# Editing a nanobody against a stage 0 sporulation protein A homolog

The target is the stage 0 sporulation protein A homolog from Lacrimispora amygdalina.

Target sequence: MIKIAVCDDDDKMILELKNKISGYMNETSYKAGIYAFSCAEDLLKSDILFDIVFLDIQMGGMTGMEAAKRIRQSGSECFLIFVTVLKEYVYDAFSVEASDYLLKPINSLSKPAAAKAKHRNF

Starting nanobody, numbered sequentially along the chain: EVQLVESGGGLVQPGGSLRLSCAASDYLSNFNIMGWYRQAPGKGREFVAAIFRLGSLIYADSVKGRFTISRDNSKNTVYLQMNSLRAEDTAVYYCAASKRGSGGPPYWGQGTQVTVSS

Modelled complex:
Amino acid sequence: MIKIAVCDDDDKMILELKNKISGYMNETSYKAGIYAFSCAEDLLKSDILFDIVFLDIQMGGMTGMEAAKRIRQSGSECFLIFVTVLKEYVYDAFSVEASDYLLKPINSLSKPAAAKAKHRNF
Amino acid sequence: EVQLVESGGGLVQPGGSLRLSCAASDYLSNFNIMGWYRQAPGKGREFVAAIFRLGSLIYADSVKGRFTISRDNSKNTVYLQMNSLRAEDTAVYYCAASKRGSGGPPYWGQGTQVTVSS
């Protein structure tokens, strides 16, 4: 079972991402658990080993970029996917080894990440 | 040790086209991100374009619609097709790459000069 985190302080975005991910996973043979977090602190407190993390950058409190750095410092090699309106953090994405960078608004063509993340030697 | 070697720069007239290449000494599948930055005289290095392992393409607003980033995994090469070139595109263009699992800083090439002048 693929374990997927979605972290965004906007409840509408969380719902949109969960629906898009669920829709894609239902078309595949992969089973997924989707776990939602409204802040980076709650994501980091989770003891679940996520395979994929969808992460907004601009959040109240800890930013998604700070959370991404902490995720990597813990030794995690999860597929890290930024979902944001901001282009200015692409350089920082290099240092946290982000696997994708999705600009909001998310459209119906933004779902391939879950299937690709299953094949880590992409 | 990863090496990135840029090529394809040169002198071109406004409105012209150039194709830059960045040859990597390792398989492209070992990188999460590859991209292009540029530095004009007297300015800081600025983002141009990036291609992410999972397929997203991100462009700076100043080049969107004119530049296209792509890759050829069989040649371990990333390309930047630059069309409708303008004087403000004059810069040294650098290839950058983030290696999967390294935890270290990005790798940089030595740069290739692009000059847009009549």

Every structure here, and every gain, loss or tie, is a computational estimate rather than a measurement.

## 1. Ile33Val, Arg53Phe and Ser56Asp

The first candidate combines Ile33Val in CDR1 with Arg53Phe and Ser56Asp in CDR2, and it ranks worse than the starting design, which remains the incumbent. Originally, Ile33 rests against target Ala93 and Phe94, Arg53 lies against target Phe79, and Ser56 hydrogen-bonds to target Asp100 and the Tyr101 backbone. The variant cannot be placed reliably. An aspartate beside the target's Asp100 could cause repulsion, but no edit can be blamed individually.

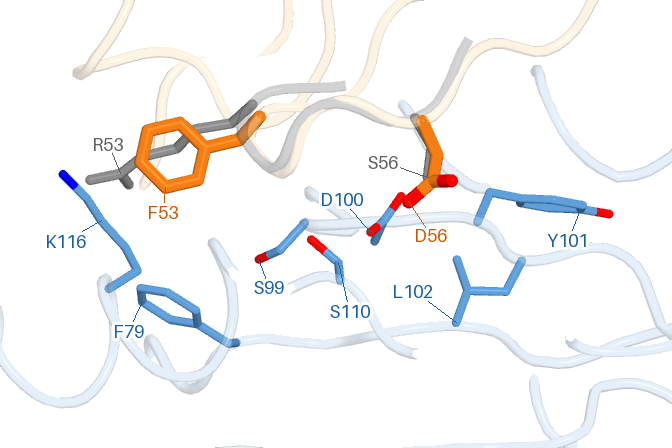
Ser56Asp and Arg53Phe near target Phe79, Asp100 and Tyr101, with old side chains gray, new ones orange and target residues blue. Dashes in these pictures mark polar contacts in a single prediction; the description keeps to bonds found in a majority of the models.

## 2. Ala50Val

With Ala50Val in CDR2, the nanobody is predicted to bind better. Alanine only grazes target Val90, whereas valine reaches both Val90 and Phe94 on the target's helix. The added methyl groups probably fill spare room against this hydrophobic surface. Nearby, binder Ile58 gains contact with target Lys87, and binder Phe52 loses target Val90. This candidate becomes the incumbent.

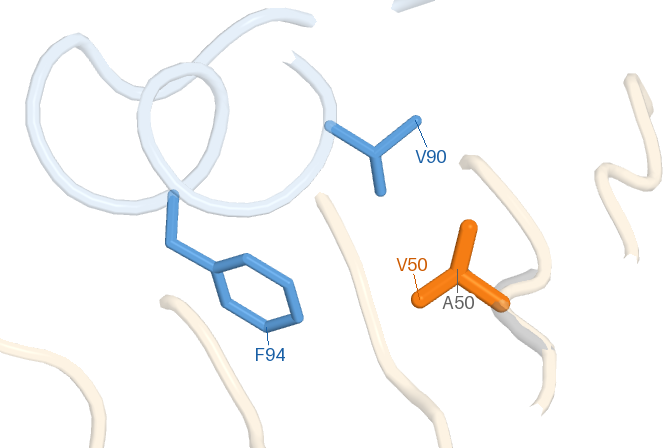
Ala50Val beside target Val90 and Phe94.

## 3. Phe31Ile

Phe31Ile, in CDR1, ranks better and is carried forward. Neither side chain makes lasting contact with the target, and the only interface change is that binder Asn32 stops touching target Ala98. The contacts do not explain the gain, though an effect on the loop's shape is possible.

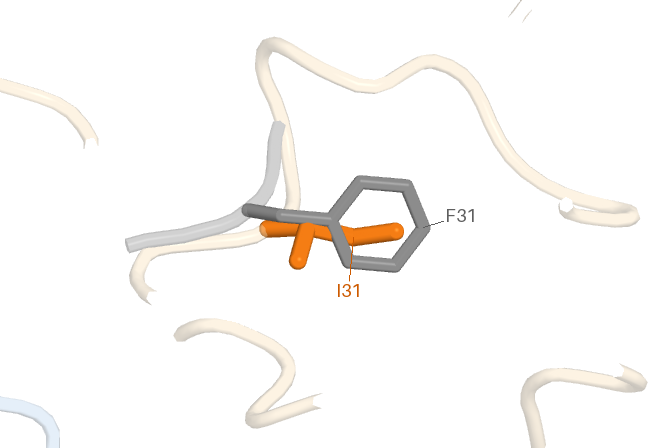
Phe31Ile, with no target residue close enough to be drawn.

## 4. Ile58Lys

Ile58Lys in CDR2 makes binding far less likely, by the model, and is dropped. Isoleucine nestles among target Lys87, Val90, Tyr101 and Leu103. Lysine keeps Val90 and Tyr101, even adding a hydrogen bond to the latter's backbone, but gives up the rest. Target Lys87 also loses its hydrogen bond to the backbone of binder Tyr59 and its salt bridge with binder Asp61. A plausible reading is that the new positive charge pushes Lys87 away while fitting a hydrophobic site poorly.

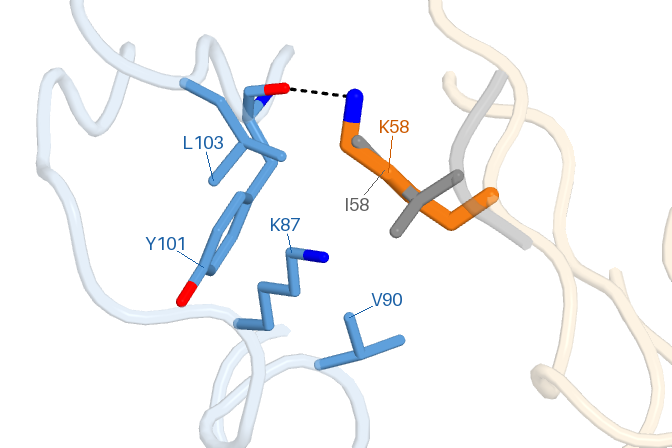
Ile58Lys among target Lys87, Val90, Tyr101 and Leu103.

## 5. Ile33Ala

The candidate carrying Ile33Ala in CDR1 is predicted to bind worse, so the incumbent stands. Isoleucine spans target Ala93 and Phe94, but alanine reaches only Phe94. Elsewhere, binder Asn32 regains target Ala98 and binder Leu54 loses target Ala113. The shorter side chain likely leaves part of the hydrophobic helix uncovered.

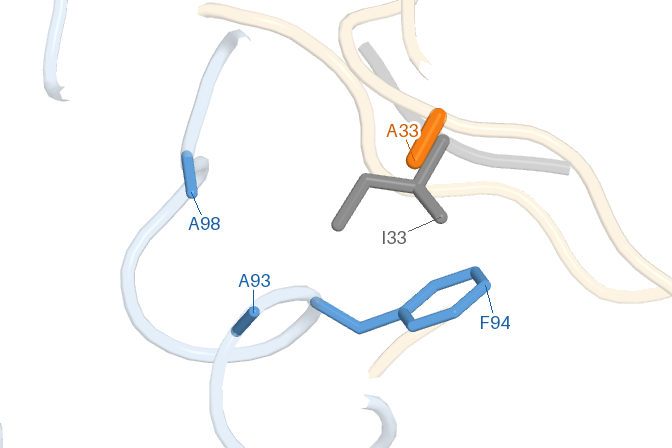
Ile33Ala near target Ala93, Phe94 and Ala98.

## 6. Leu54Gly, Tyr59Phe and Ser102Lys

Leu54Gly and Tyr59Phe in CDR2, together with Ser102Lys in CDR3, give a candidate that ranks better. All three edits enter the incumbent.

Leu54 touches target Phe79, Ile81, Ser99, Asp100, Ala113 and Lys116. Glycine surrenders that packing but keeps the backbone-to-backbone hydrogen bond with target Ser99. Binder positions 59 and 102 likewise retain their backbone hydrogen bonds, to target Lys87 and Glu97 respectively, while binder Ser98 loses its bond to the target's Phe94 backbone. Glycine may ease the CDR2 turn, and lysine may complement the acidic Glu97, although no salt bridge appears. The credit cannot be divided among the edits.

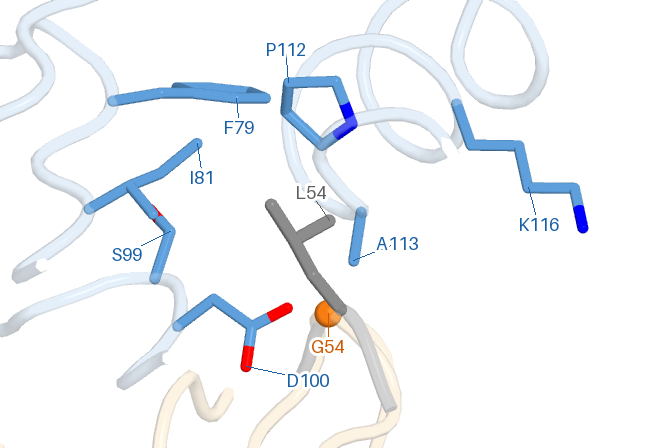
Leu54Gly near target Phe79, Ile81, Ser99, Asp100, Ala113 and Lys116.

## 7. Gly101Gln

Gly101Gln in CDR3 leaves predicted binding about the same and is not adopted. Both residues hydrogen-bond to target Glu97 through the backbone, although binder Gly103 loses its own bond to that glutamate. A main-chain interaction needs no particular side chain, which may explain why glutamine is tolerated but brings no benefit.

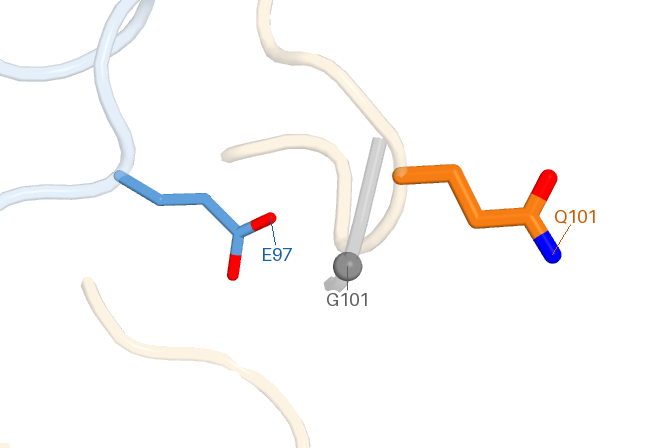
Gly101Gln beside target Glu97.

## 8. Ser56Met

After Ser56Met in CDR2, the design ranks far worse, and the incumbent keeps its serine. That serine hydrogen-bonds to Asp100, on a strand of the target, through both backbone and side chain. With methionine, the model finds no dependable binding arrangement. Methionine is longer and has no hydroxyl to offer the carboxylate, so the site appears to need a small hydrogen-bond donor. The earlier candidate containing Ser56Asp fits that reading.

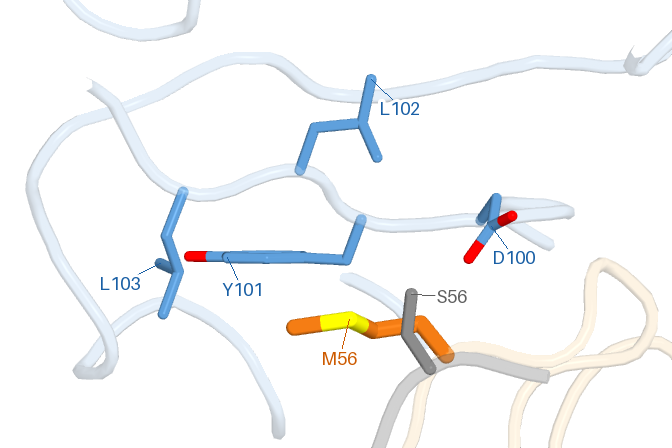
Ser56Met near target Asp100, Tyr101, Leu102 and Leu103.

## 9. Ser98Gly

By the model, Ser98Gly in CDR3 leaves the nanobody about as likely to bind as before. Serine sits against target Phe94, which glycine only brushes. Binder Ile33 also loses contact with target Ala98, and binder Lys102 loses its backbone bond to target Glu97. These losses cost little, suggesting that the serine side chain is not essential. The incumbent is unchanged.

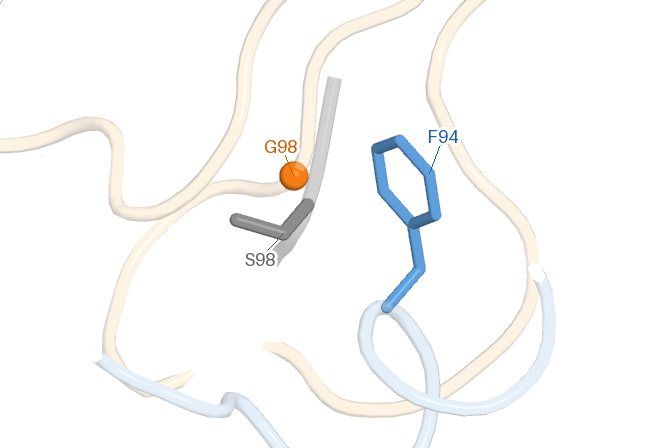
Ser98Gly beside target Phe94.

## 10. Ile33Gly, Gly54Leu and Gly104Leu

This candidate joins Ile33Gly in CDR1, Gly54Leu in CDR2 and Gly104Leu in CDR3. It is predicted to bind far worse and is set aside.

Ile33 covers target Ala93, Phe94 and Ala98, whereas glycine scarcely reaches Phe94. Leu54 recovers its former packing. Leu104 loses glycine's backbone-to-backbone hydrogen bond with target Ser95 and only skims Ser95 and Glu97. Other contacts shift too: binder Tyr37 loses target Phe94 and bonds to the target's Tyr91 backbone, binder Phe52 gains target Val90 and Phe94, and binder Ile58 loses target Lys87. Trimming position 33 has already proved costly alone, but any of these edits could contribute.

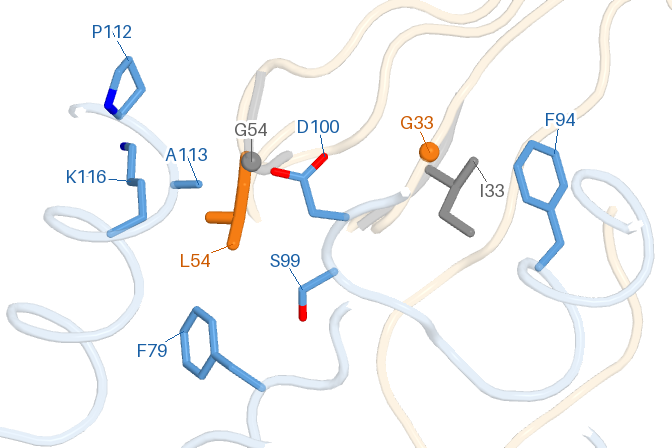
Gly54Leu and Ile33Gly, with target residues including Phe79, Phe94, Ser99 and Asp100.

## 11. Phe52Asn

Phe52Asn in CDR2 ranks far worse and is discarded. The phenylalanine contacts target Ala93, Ala98, Ser99, Asp100 and Tyr101, bridging helix, loop and strand. With asparagine, no trustworthy model of the complex emerges. A small polar amide presumably cannot replace the broad nonpolar surface that the ring buries there.

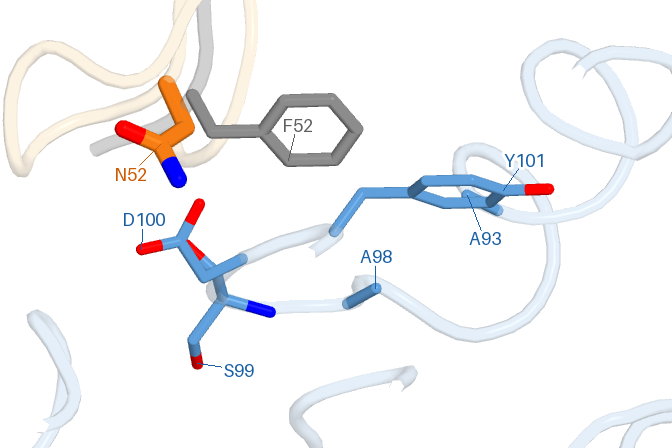
Phe52Asn laid onto the earlier design's pose, near target Ala93, Ala98, Ser99, Asp100 and Tyr101.

## 12. Phe52Val, Ser56Ile and Gly101Asn

Combining Phe52Val and Ser56Ile in CDR2 with Gly101Asn in CDR3 makes the design far less likely to bind, by the model. The incumbent stays. The variant's position on the target is uncertain, so its contacts cannot be read. It lacks both the ring that lies between target Ala93 and Tyr101 and the hydroxyl that bonds to target Asp100. Since position 101, whose backbone meets target Glu97, tolerates glutamine, the CDR2 edits are the likelier causes, though neither is isolated here.

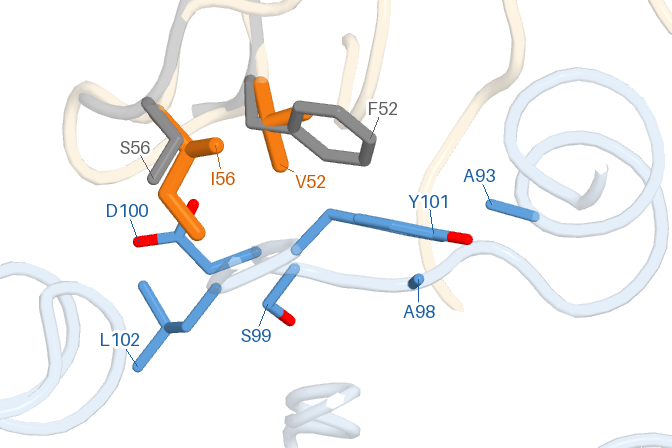
Phe52Val and Ser56Ile laid onto the earlier design's pose, near target Ala93, Asp100 and Tyr101.

## 13. Gly54Trp

The Gly54Trp edit in CDR2 is predicted to bind worse and is not kept. Tryptophan preserves glycine's backbone bond with target Ser99 and adds packing against target Phe79, Ile81, Ser99, Asp100, Pro112 and Ala115. Meanwhile, binder Lys102 loses its bond to target Glu97. More contact is not necessarily better: the bulky ring may strain the turn or shift the nanobody. This agrees with the gain that accompanied leucine's removal, without proving its cause.

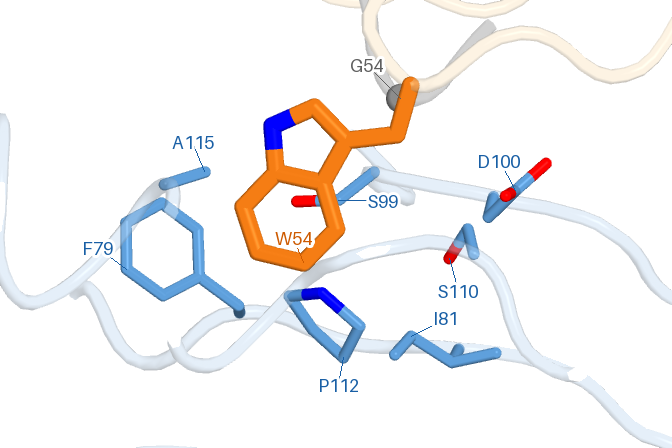
Gly54Trp near target Phe79, Ile81, Ser99, Asp100, Pro112 and Ala115.

## 14. Ser98Thr

With Ser98Thr in CDR3, the candidate ranks worse, leaving the incumbent in place. Threonine keeps serine's contact with target Phe94 and also touches target Glu97. No lost interaction accounts for the decline. Given that glycine is tolerated here, the branched side chain may simply crowd a tight spot.

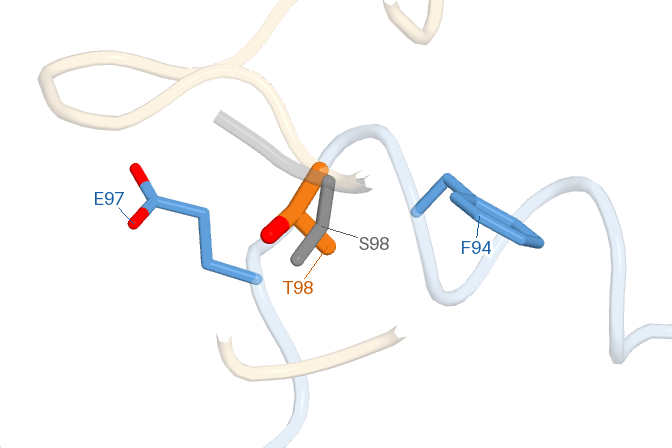
Ser98Thr beside target Phe94 and Glu97.

## 15. Gly104Tyr

Gly104Tyr in CDR3 is expected to bind far worse, so glycine is retained. Its backbone-to-backbone hydrogen bond with target Ser95 disappears, and tyrosine makes only glancing contact with that residue. Binder Ser98 regains a bond to the target's Phe94 backbone, evidently without compensating. Leucine at position 104 loses the same Ser95 bond, suggesting that the close approach depends on glycine's small size or flexibility.

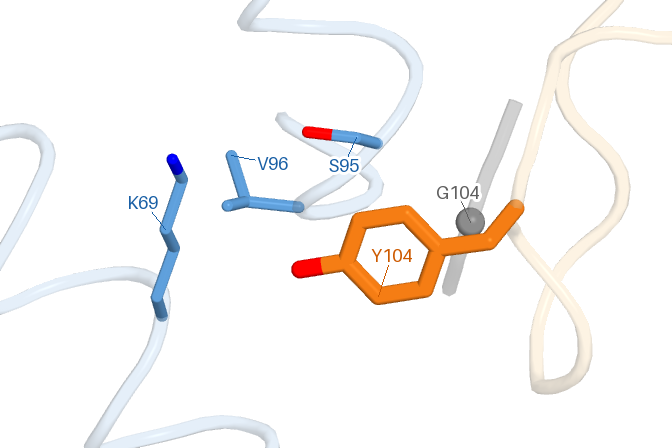
Gly104Tyr near target Lys69, Ser95 and Val96.

## 16. Ala97Trp

Ala97Trp, in CDR3, ranks about level with the incumbent and does not replace it. Despite their difference in size, both residues only brush target Phe94, so the side chain probably points away from the interface. Binder Arg53 gains a backbone-to-backbone bond with target Ser99, while binder Lys102 loses its bond to target Glu97.

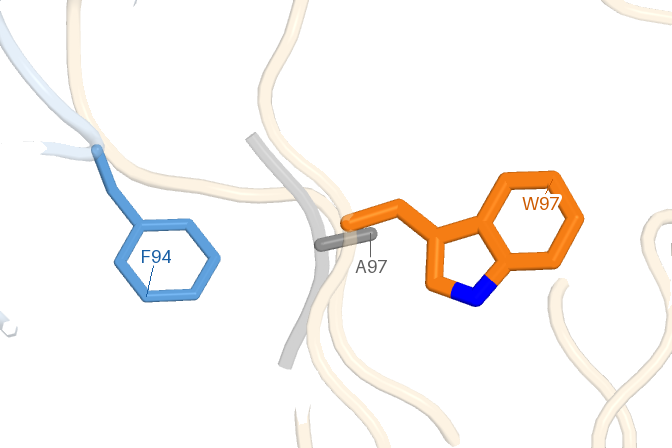
Ala97Trp near target Phe94.

## 17. Gly55Phe

By the model, Gly55Phe in CDR2 makes binding less likely, and the edit is dropped. Glycine and phenylalanine each make only marginal contact with target Asp100, so the contacts offer no explanation. Glycine can adopt backbone angles that other residues resist, and the turn between binder Gly54 and Ser56 may rely on this.

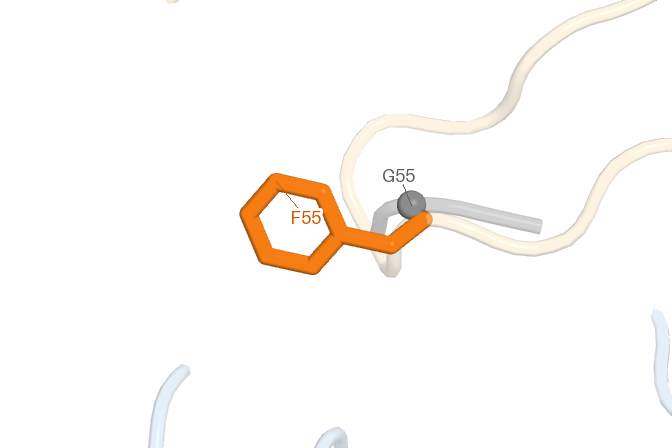
Gly55Phe, with no target residue close enough to be drawn.

## 18. Phe59Leu

The candidate with Phe59Leu in CDR2 ranks far worse, and the incumbent holds. Both residues make the same backbone hydrogen bond to target Lys87, leaving the decline unexplained by contacts. Tyrosine and phenylalanine both appear at this position in successive incumbents, so an aromatic ring may support the nanobody's own structure.

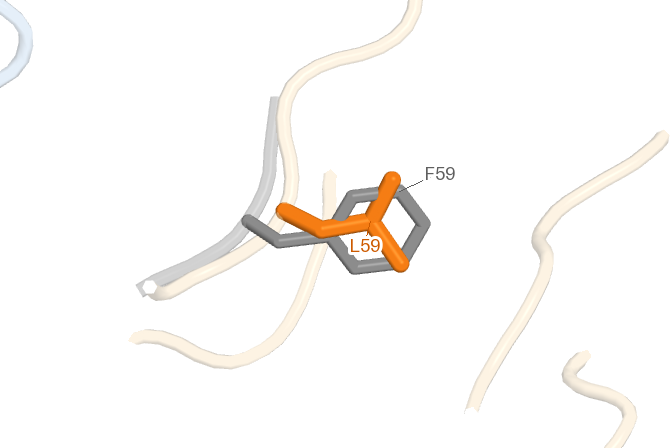
Phe59Leu, with no target residue close enough to be drawn.

## What the predictions favor

The best design is candidate 6, carrying Phe31Ile, Ala50Val, Leu54Gly, Tyr59Phe and Ser102Lys. It ranks far better than the starting nanobody, and its predicted interface is moderately confident.

Final sequence: EVQLVESGGGLVQPGGSLRLSCAASDYLSNINIMGWYRQAPGKGREFVAVIFRGGSLIFADSVKGRFTISRDNSKNTVYLQMNSLRAEDTAVYYCAASKRGKGGPPYWGQGTQVTVSS

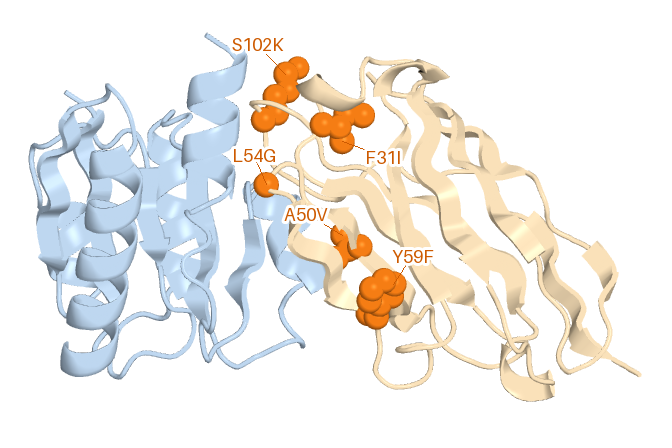
The whole final complex, with the target pale blue, the binder pale orange and side chains that differ from the start as orange spheres.

The predictions favor hydrophobic cover for the target's helix at Val90, Tyr91, Ala93 and Phe94. Binder Ile33 and Val50 serve better there than alanine, alongside the untested Tyr37, Phe47, Ala96, Pro106 and Trp108. Toward the target's strand, they favor a large aromatic ring at binder position 52, a small hydroxyl at 56 for target Asp100, and a branched hydrophobic residue at 58. Binder Asp61 supplies a salt bridge to target Lys87.

Backbone hydrogen bonds carry much of the rest: binder Gly54 meets target Ser99, binder Phe59 meets target Lys87, binder positions 101 to 103 meet target Glu97, and binder Gly104 meets target Ser95. The model prefers glycine at binder positions 54, 55 and 104, serine or glycine at 98, and an aromatic at 59, while 97 and 101 tolerate larger residues without gain. It argues against shrinking positions 33 or 52, replacing the hydroxyl at 56, placing a positive charge at 58, or loading the loop glycines at 54, 55 and 104 with bulky side chains.